The target is the 4Fe-4S binding domain protein from Bacillota, or possibly one domain of it.

Target sequence: MGQYFNVKKNFGFGCMRLPLKGKDIDYENFSKMVDVFLENGFNYFDTAHGYMDGKSELALKKCLTTRYPRDQYVLTDKLSTHHFNRQEEIRPLLESQLQACGVEYFDFYLMHAQDKNIFDD

Starting minibinder: MRRFTVEVAALDGARPLRVEARARDPVDLARRIVRYLERHGYPVADASVTRFPGDPDDFVLVLNGPDGALPARVDSIRIDD

The two are predicted to dock like this:
């Protein structure tokens, strides 16, 4: 039973690839996907600093975190070891990710291996 | 081997499926689910398993199709042990 952080149905919305309209994220379509996902009783969203060159985090702000109360979803963000060389660089990166996602906290903040692939992560 | 009950449904409501899968662990389960989805016409572009400290049964499966769509969703995963 997955009671940790009230993650529902052990399934999450991955934000590595978001719908596109031309060169840009299709915010209208992504917003609809967010609505359907939450309406179906899921609540877990997963992004990372490098996803879509930072656009994934910004799209979550526009389509999720400004539209729903903070207690209705679980948000994980990640930081790749390739984005910093020293431990003191982590906090400014975290602060920038909080601002990009439009939240005051992440439920999880994970170190993300750069060699992630479709089945191993 | 552990036994999992997985419910898979298309987001448009077509072809809901209930699948019992035997797998060693959640990563092995994710691989089996991806193969199942692809065999049934639901391509998977991103797949990962997030494990949380303290409980080996506390995990989240994250899947997406190639354009960010959720052409099928996993409605539930139950561990039957």
């Amino acid at each position: 039973m997955g009671q940790y952080f009230n993650v529902k149905k052990n399934f999450g919305f991955g934000c590595m690839r978001l719908p596109l309209k031309g060169k840009d994220i299709d915010y209208e379509n992504f917003s609809k996907m967010v609505d359907v996902f939450l309406e179906n009783g899921f609540n877990y969203f997963d992004t990372a600093h490098g996803y879509m060159d930072g656009k994934s985090e910004l799209a979550l702000k526009k389509c999720l975190t400004t539209r729903y109360p903070r207690d209705q979803y679980v948000l994980t963000d990640k930081l790749s070891t390739h984005h910093f060389n020293r431990q003191e660089e982590i906090r400014p990166l975290l602060e920038s990710q909080l601002q990009a996602c439009g939240v005051e906290y992440f439920d999880f903040y994970l170190m993300h291996a750069q060699d992630k692939n479709i089945f191993d992560d | 081997m552990r036994r999992f009950t997985v419910e898979v449904a298309a987001l448009d409501g077509a072809r809901p499926l209930r699948v019992e899968a035997r797998a060693r662990d959640p990563v092995d389960l994710a691989r089996r689910i991806v193969r199942y989805l692809e065999r049934h016409g639901y391509p998977v572009a991103d797949a990962s398993v997030t494990r949380f400290p303290g409980d080996p049964d506390d995990f989240v499966l994250v899947l997406n199709g190639p354009d960010g769509a959720l052409p099928a969703r996993v409605d539930s995963i139950r561990i039957d042990d």

All structures and binding effects described here, however plausible, were computed rather than measured.

## Design 1: F59L/R73S

The F59L/R73S mutant was predicted to bind the target far less avidly than the starting design, which remained the incumbent. Both mutations fell in binder loops, where F59 had made a backbone hydrogen bond to target N10 and R73 had only grazed target F11. The mutant could not be placed reliably on the target, and these modest contacts did not explain so large a loss.

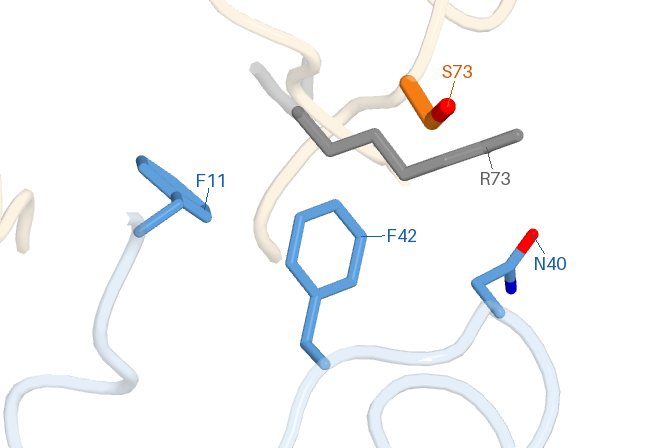
R73S near target F11, N40 and F42, with the old side chain in gray, the new one in orange and target residues in blue. In every panel, a dashed line is a polar contact in that particular model; the text goes by what most predictions agree on, which may be fewer bonds.

## Design 2: F52I/F59G/L61D

Predicted binding by the F52I/F59G/L61D variant trailed far behind the incumbent's, and no dependable complex emerged. Binder loop residue F52 had rested against target Y4, Y44 and F108, while L61 in strand 4 had paired its backbone with target N10 and G12. Removing a ring from an aromatic cluster, loosening a loop with glycine and charging the pairing strand could each have contributed.

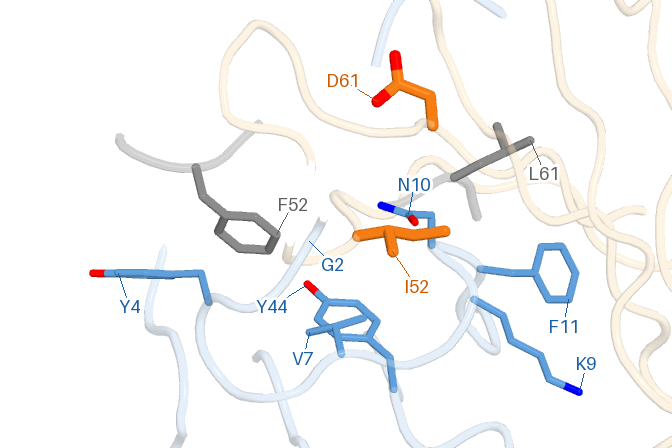
F52I and L61D, overlaid on the incumbent's pose, with target Y4, N10, F11 and Y44.

## Design 3: A47V/D67E

The A47V/D67E change seemed to do nothing to predicted binding, so the incumbent stayed. In binder strand 3, A47 had touched target I118 and shared a backbone hydrogen bond with it, whereas valine only brushed target N117 and F119. Binder loop position 67 lost its faint contact with target L18 and P19. New packing between binder F59 and target N10 may have offset these losses.

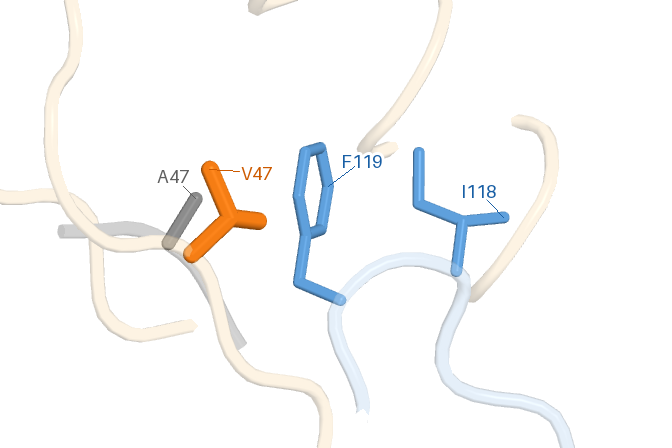
A47V beside target I118 and F119.

## Design 4: V49I/N64K

Once V49I/N64K was introduced, the modelled interaction weakened sharply, leaving no credible binding mode. Binder V49 in strand 3 had scarcely reached target D121, but N64 in strand 4 had hydrogen-bonded to the backbone of target G14. A long, charged lysine may have fitted poorly so near the target's main chain, although it was not tested alone.

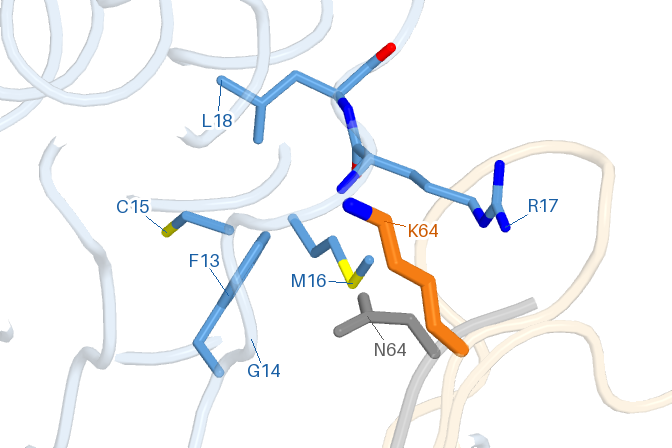
N64K, overlaid on the incumbent's pose, with target F13, G14, M16 and R17.

## Design 5: P53G/V60I/A72P/D75S

The P53G/V60I/A72P/D75S mutant was expected to bind more avidly than the incumbent, and replaced it. In binder strand 4, I60 kept valine's contacts with target V7, N10, F11 and Y44 and added M1, plausibly because the larger side chain covered more of this mostly nonpolar patch. Binder positions 53 and 72 had no lasting target contact before or after, and position 75 lost a marginal one.

The binder also shifted: its E7 formed a salt bridge with target K9, while its D58 and V74 left target Y4 and F11, respectively. No single mutation could be credited.

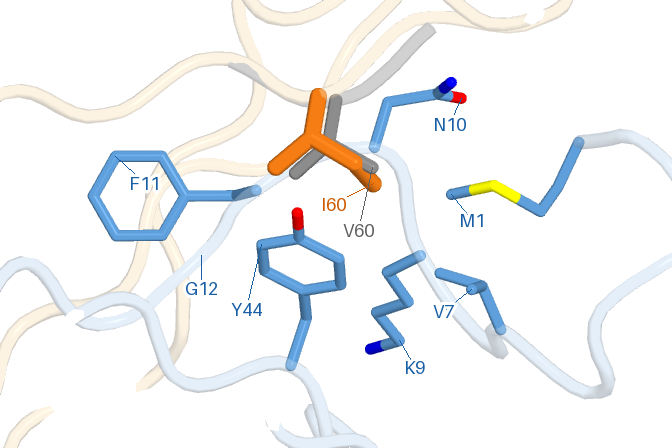
V60I among target M1, V7, N10, F11 and Y44.

## Design 6: A9G/F52A

Computed binding by the A9G/F52A variant fell far short of the incumbent's, with no trustworthy placement on the target. In the binder's loops, A9 had nestled against target F11, F37 and F42, and F52 against target F5, Y44 and F108. Both mutations took nonpolar surface away from aromatic patches, so either could have been responsible.

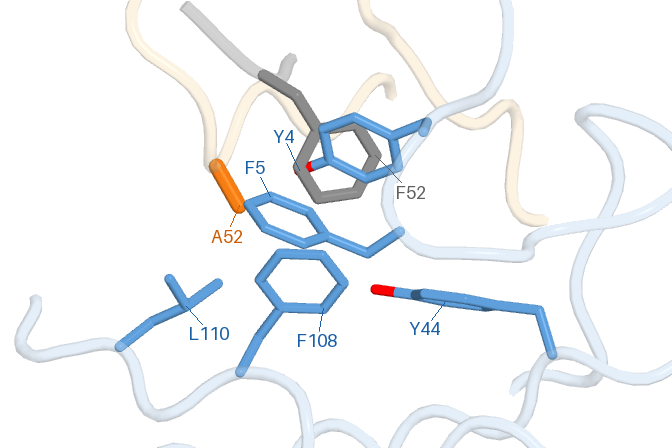
F52A facing target Y4, F5, Y44, F108 and L110.

## Design 7: A47Q/L70K

The A47Q/L70K change seemed to hurt predicted binding badly, and the model gave no convincing complex. Binder A47 had lain against target I118, and loop residue L70 had lightly touched target F11. Both mutations put longer, polar side chains beside hydrophobic target residues, where burying them would probably cost favorable interactions with water.

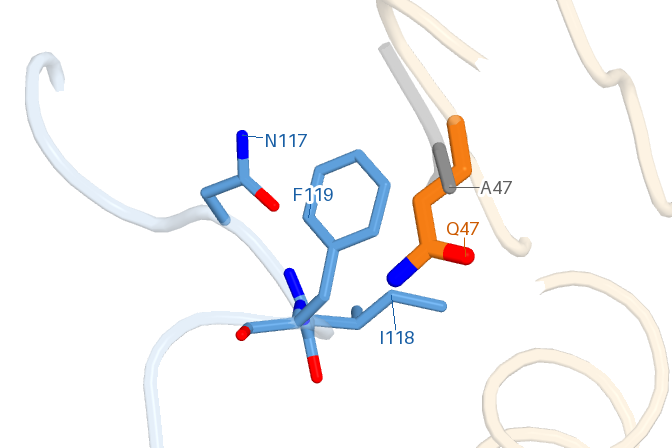
A47Q, overlaid on the incumbent's pose, with target N117, I118 and F119.

## Design 8: N64A/R73L/V74I

With N64A/R73L/V74I in place, the predicted interaction strengthened greatly, and this design became the incumbent. Binder A64 kept the packing against target G14 and added M16. Two binder loop positions that had lacked steady contacts now engaged: L73 with target F37, N40 and F42, and I74 with target F11. Nonpolar side chains likely suited these aromatic surroundings, though the three contributions were not separated.

The binder moved again. Its E7 lost the salt bridge to target K9, but its V27 met target K116, and its A45 and D46 gained hydrogen bonds to target R17 and N117, respectively.

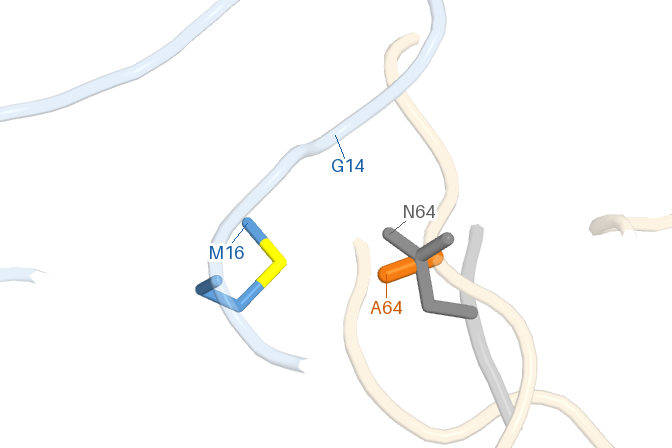
N64A beside target G14 and M16.

## Design 9: L63F/L70M

The L63F/L70M mutant was predicted to bind much less avidly than the incumbent. In binder strand 4, F63 retained leucine's contact with target F11 and its backbone bonds to target G12 and G14. Binder M70 still met target F13 and M33 but exchanged V36 for F37. Farther away, binder helix residues V27, A30 and V34 lost contact with target K116, I118 and F119, respectively. The bulkier ring may have disturbed how the binder sat, at a cost that a new salt bridge from binder D46 to target R17 did not repay.

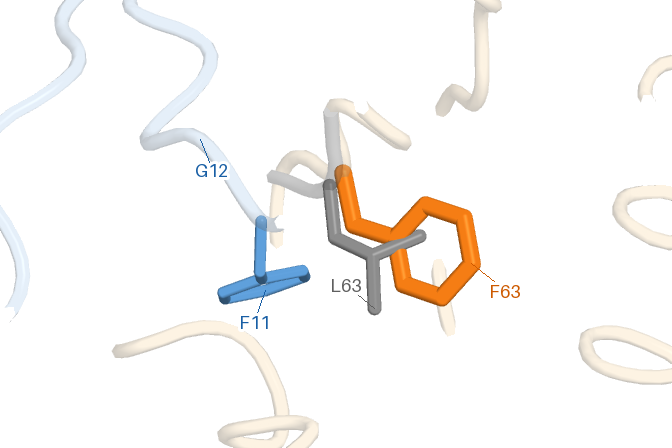
L63F beside target F11 and G12.

## Design 10: S48D/R51S/L63F/L73D

Modelled binding by the S48D/R51S/L63F/L73D variant lagged far behind the incumbent's, and its position on the target was uncertain. Binder S48 had contacted target N117, and R51 had skimmed target Y4. Besides repeating L63F, this design put a charge where binder L73 had covered target F37 and F42, probably a poor match for those rings.

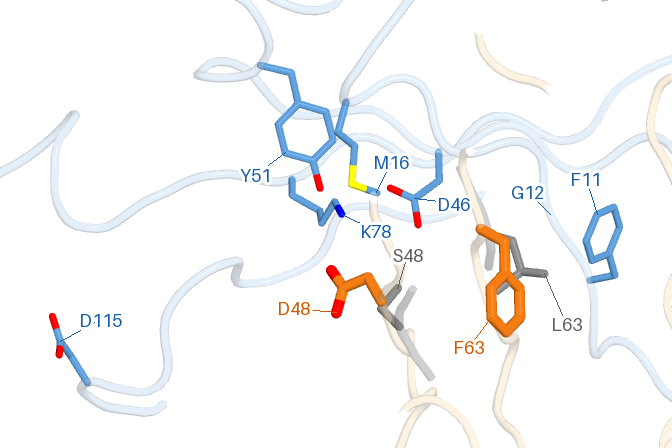
L63F and S48D with target F11, G12, M16, K78 and D115.

## Design 11: L63A/L73I

The L63A/L73I change appeared to do severe harm to computed binding, and no reliable complex was found. Alanine removed most of the binder side chain that had leaned on target F11. Isoleucine kept position 73 hydrophobic but branched closer to the backbone, perhaps fitting target F37, N40 and F42 less well. Lost bulk, altered shape or both could have mattered.

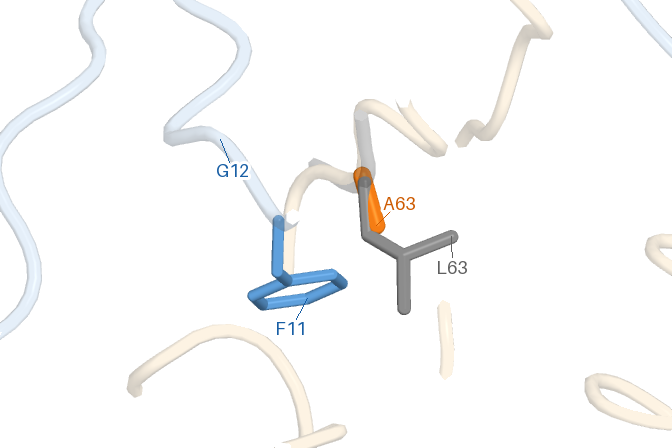
L63A next to target F11 and G12.

## Design 12: R15A/T50V

Once R15A/T50V was introduced, the modelled interaction strengthened, and both mutations were carried forward. Binder loop position 15 made no steady target contact in either form. In strand 3, T50 had packed against target D115, whereas valine only grazed target Y4, Y44, D46 and L110. Replacing a hydroxyl with a methyl may have suited these mostly nonpolar neighbors. Still, the contacts did not clearly explain the gain, especially as binder V27, A30 and A45 each lost an interaction.

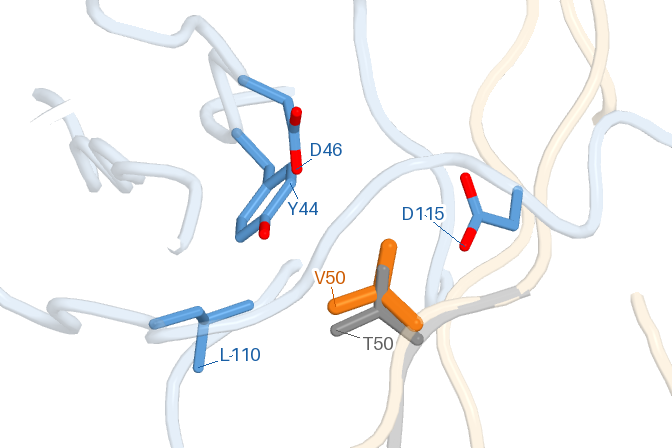
T50V among target Y44, D46, L110 and D115.

## Design 13: A45I/A47L/V62S/L73Q

The A45I/A47L/V62S/L73Q mutant was expected to bind far less avidly than the incumbent and had no well-defined placement. It enlarged two binder strand 3 alanines, A45 beside target R17 and A47 near target I118 and F119. It also made two nonpolar binder residues polar: V62, which had met target G12, Y44 and D46, and L73, on the target's F37/F42 patch. Crowding and lost hydrophobic packing were both plausible causes.

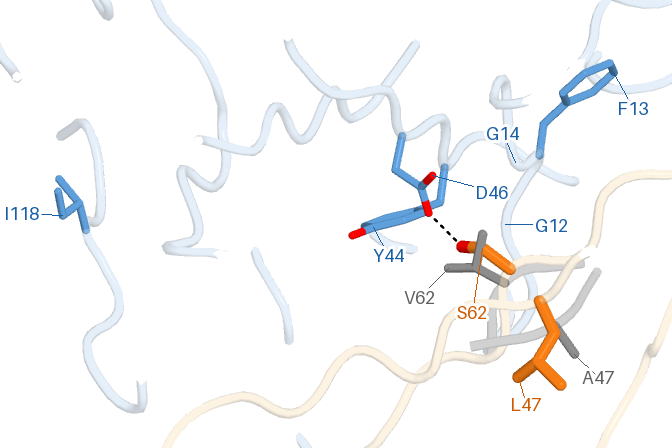
V62S and A47L with target G12, Y44, D46 and I118.

## Design 14: A14D/D58S/L61I

Predicted binding by the A14D/D58S/L61I variant trailed the incumbent's by a wide margin, without a dependable pose. In the binder's loops, A14 had made no lasting target contact, while D58 had rested on target Y4. Binder L61 had touched target F11 and paired with target N10 and G12. Isoleucine usually suits a strand, so the contacts offered no clear reason for a loss this large.

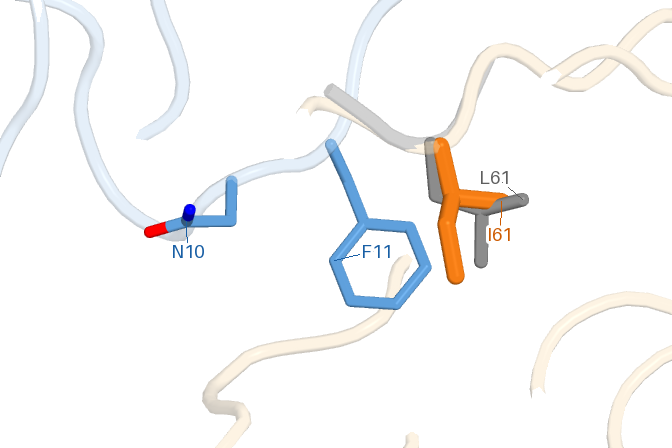
L61I beside target N10 and F11.

## Design 15: F4Y/A14S

The F4Y/A14S change seemed to help predicted binding, giving a new incumbent. Neither binder position 4, in strand 1, nor loop position 14 held a steady target contact before or after. Elsewhere, binder V27 and A30 regained their packing on target K116 and I118, and binder A45 recovered its backbone hydrogen bond to target R17. The effect was presumably indirect, perhaps a small adjustment of the binder's fold.

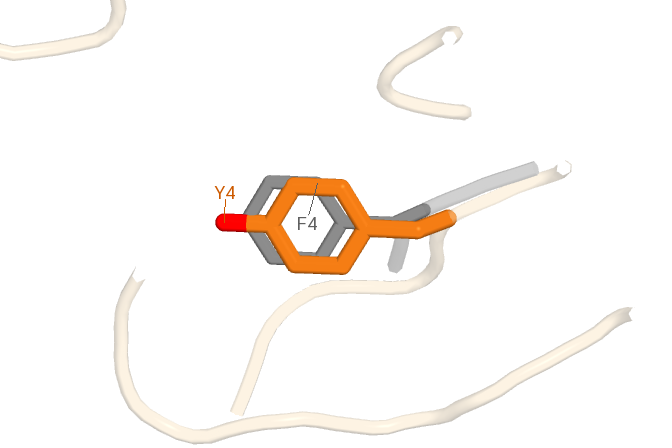
F4Y in the binder, with no target residue near enough to be drawn.

## Design 16: L11V/A30L/A45S

After L11V/A30L/A45S was introduced, the computed interaction weakened, and the incumbent stayed. Binder loop residue V11 sat more firmly on target V36 than leucine had, but L30 lost alanine's contact with target I118, and S45 lost the backbone bond to target R17. The salt bridge from binder R31 to target D121 also disappeared, as did contacts made by binder V27 and V34. Leucine may have been too large for this helix face, outweighing the packing gained elsewhere.

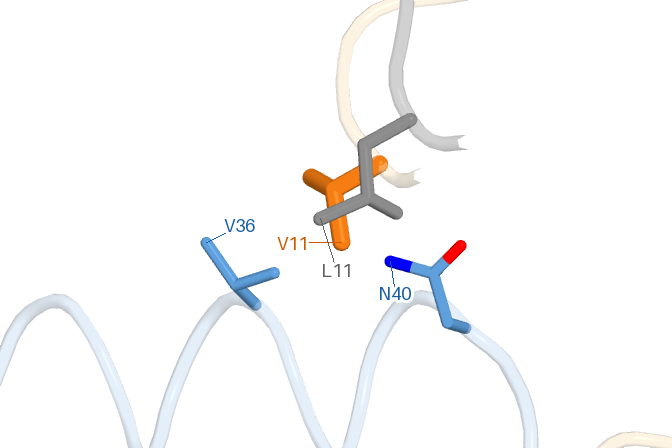
L11V near target V36 and N40.

## Design 17: G53P/L73A

The G53P/L73A mutant was predicted to bind far less avidly than the incumbent. Binder G53 and F52 had both made backbone hydrogen bonds to target Y4, and both bonds vanished, possibly because proline restricts the backbone and lacks an amide hydrogen. Binder A73 touched target F11 and F42 but no longer reached F37 or N40. Either mutation could have accounted for the loss.

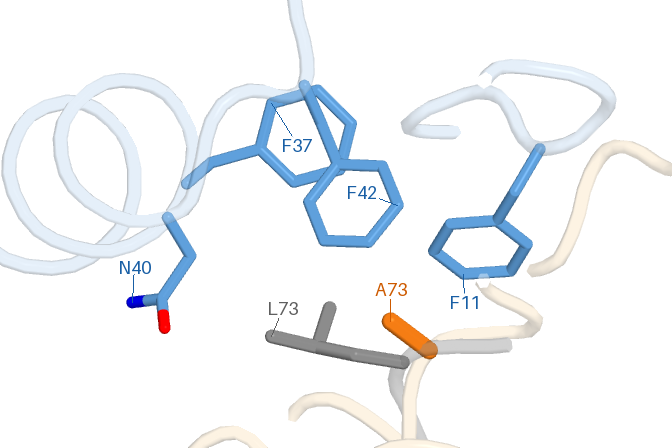
L73A among target F11, F37, N40 and F42.

## Design 18: S48L/V49R/L61N/S75I

Computed binding by the S48L/V49R/L61N/S75I variant fell far below the incumbent's, with no credible complex. Binder S48 had packed against target N117, V49 had paired its backbone with target K116, and S75 in strand 5 had just reached target K9 and F42. Asparagine at binder position 61 also removed a hydrophobic partner for target F11. Altering both pairing strands at once may have undone the fit.

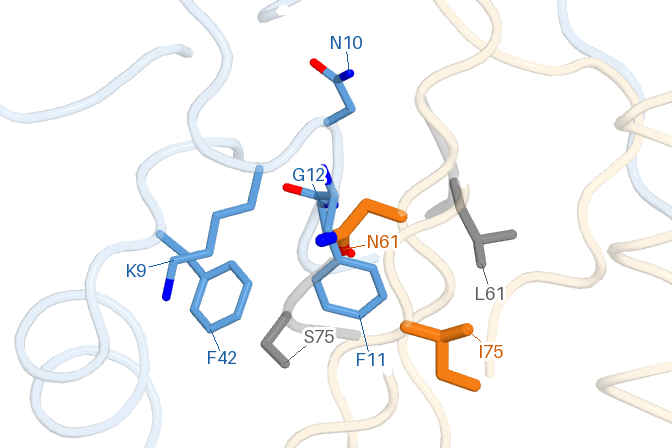
L61N and S75I, overlaid on the incumbent's pose, with target K9, N10, F11, G12 and F42.

## What the predictions favored

The best design overall was design 15, predicted to bind far better than the start. It carried F4Y/A14S/R15A/T50V/P53G/V60I/N64A/A72P/R73L/V74I/D75S.

Final sequence: MRRYTVEVAALDGSAPLRVEARARDPVDLARRIVRYLERHGYPVADASVVRFGGDPDDFILVLAGPDGALPPLISSIRIDD

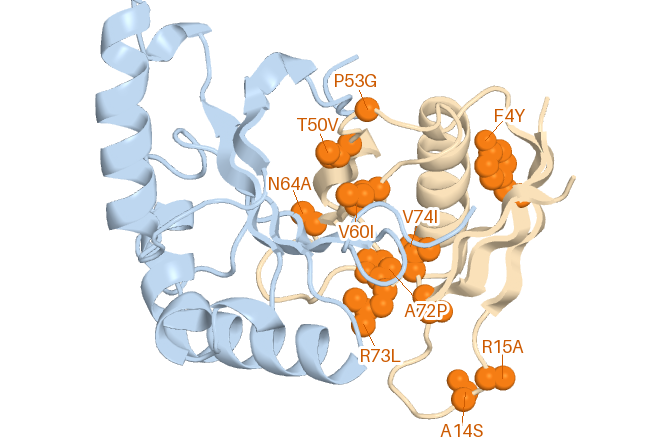
The whole final complex, with the target in pale blue, the binder in pale orange and side chains that differ from the start as orange spheres.

The predictions favored a binder whose strand 4 paired with target N10, G12 and G14 and carried closely fitting nonpolar side chains: isoleucine at 60, leucine at 61 and 63, valine at 62 and alanine at 64. Two binder loops covered aromatic patches. One did best with phenylalanine at 52, against target Y4, F5, Y44 and F108, followed by a flexible glycine. The other did best with leucine at 73, against target F37 and F42, and isoleucine at 74, against target F11. Binder strand 3 paired with target K116 and I118, while the helix covered the same stretch and added a salt bridge from binder R31 to target D121. Here, small side chains were favored at binder positions 30, 45 and 47.

The predictions disfavored designs that put charged or polar residues into strand 4, removed the ring at binder position 52, replaced leucine at 61, 63 or 73 even conservatively, or crowded the small positions. Because mutations always came in groups, each of these single-position preferences remains an inference.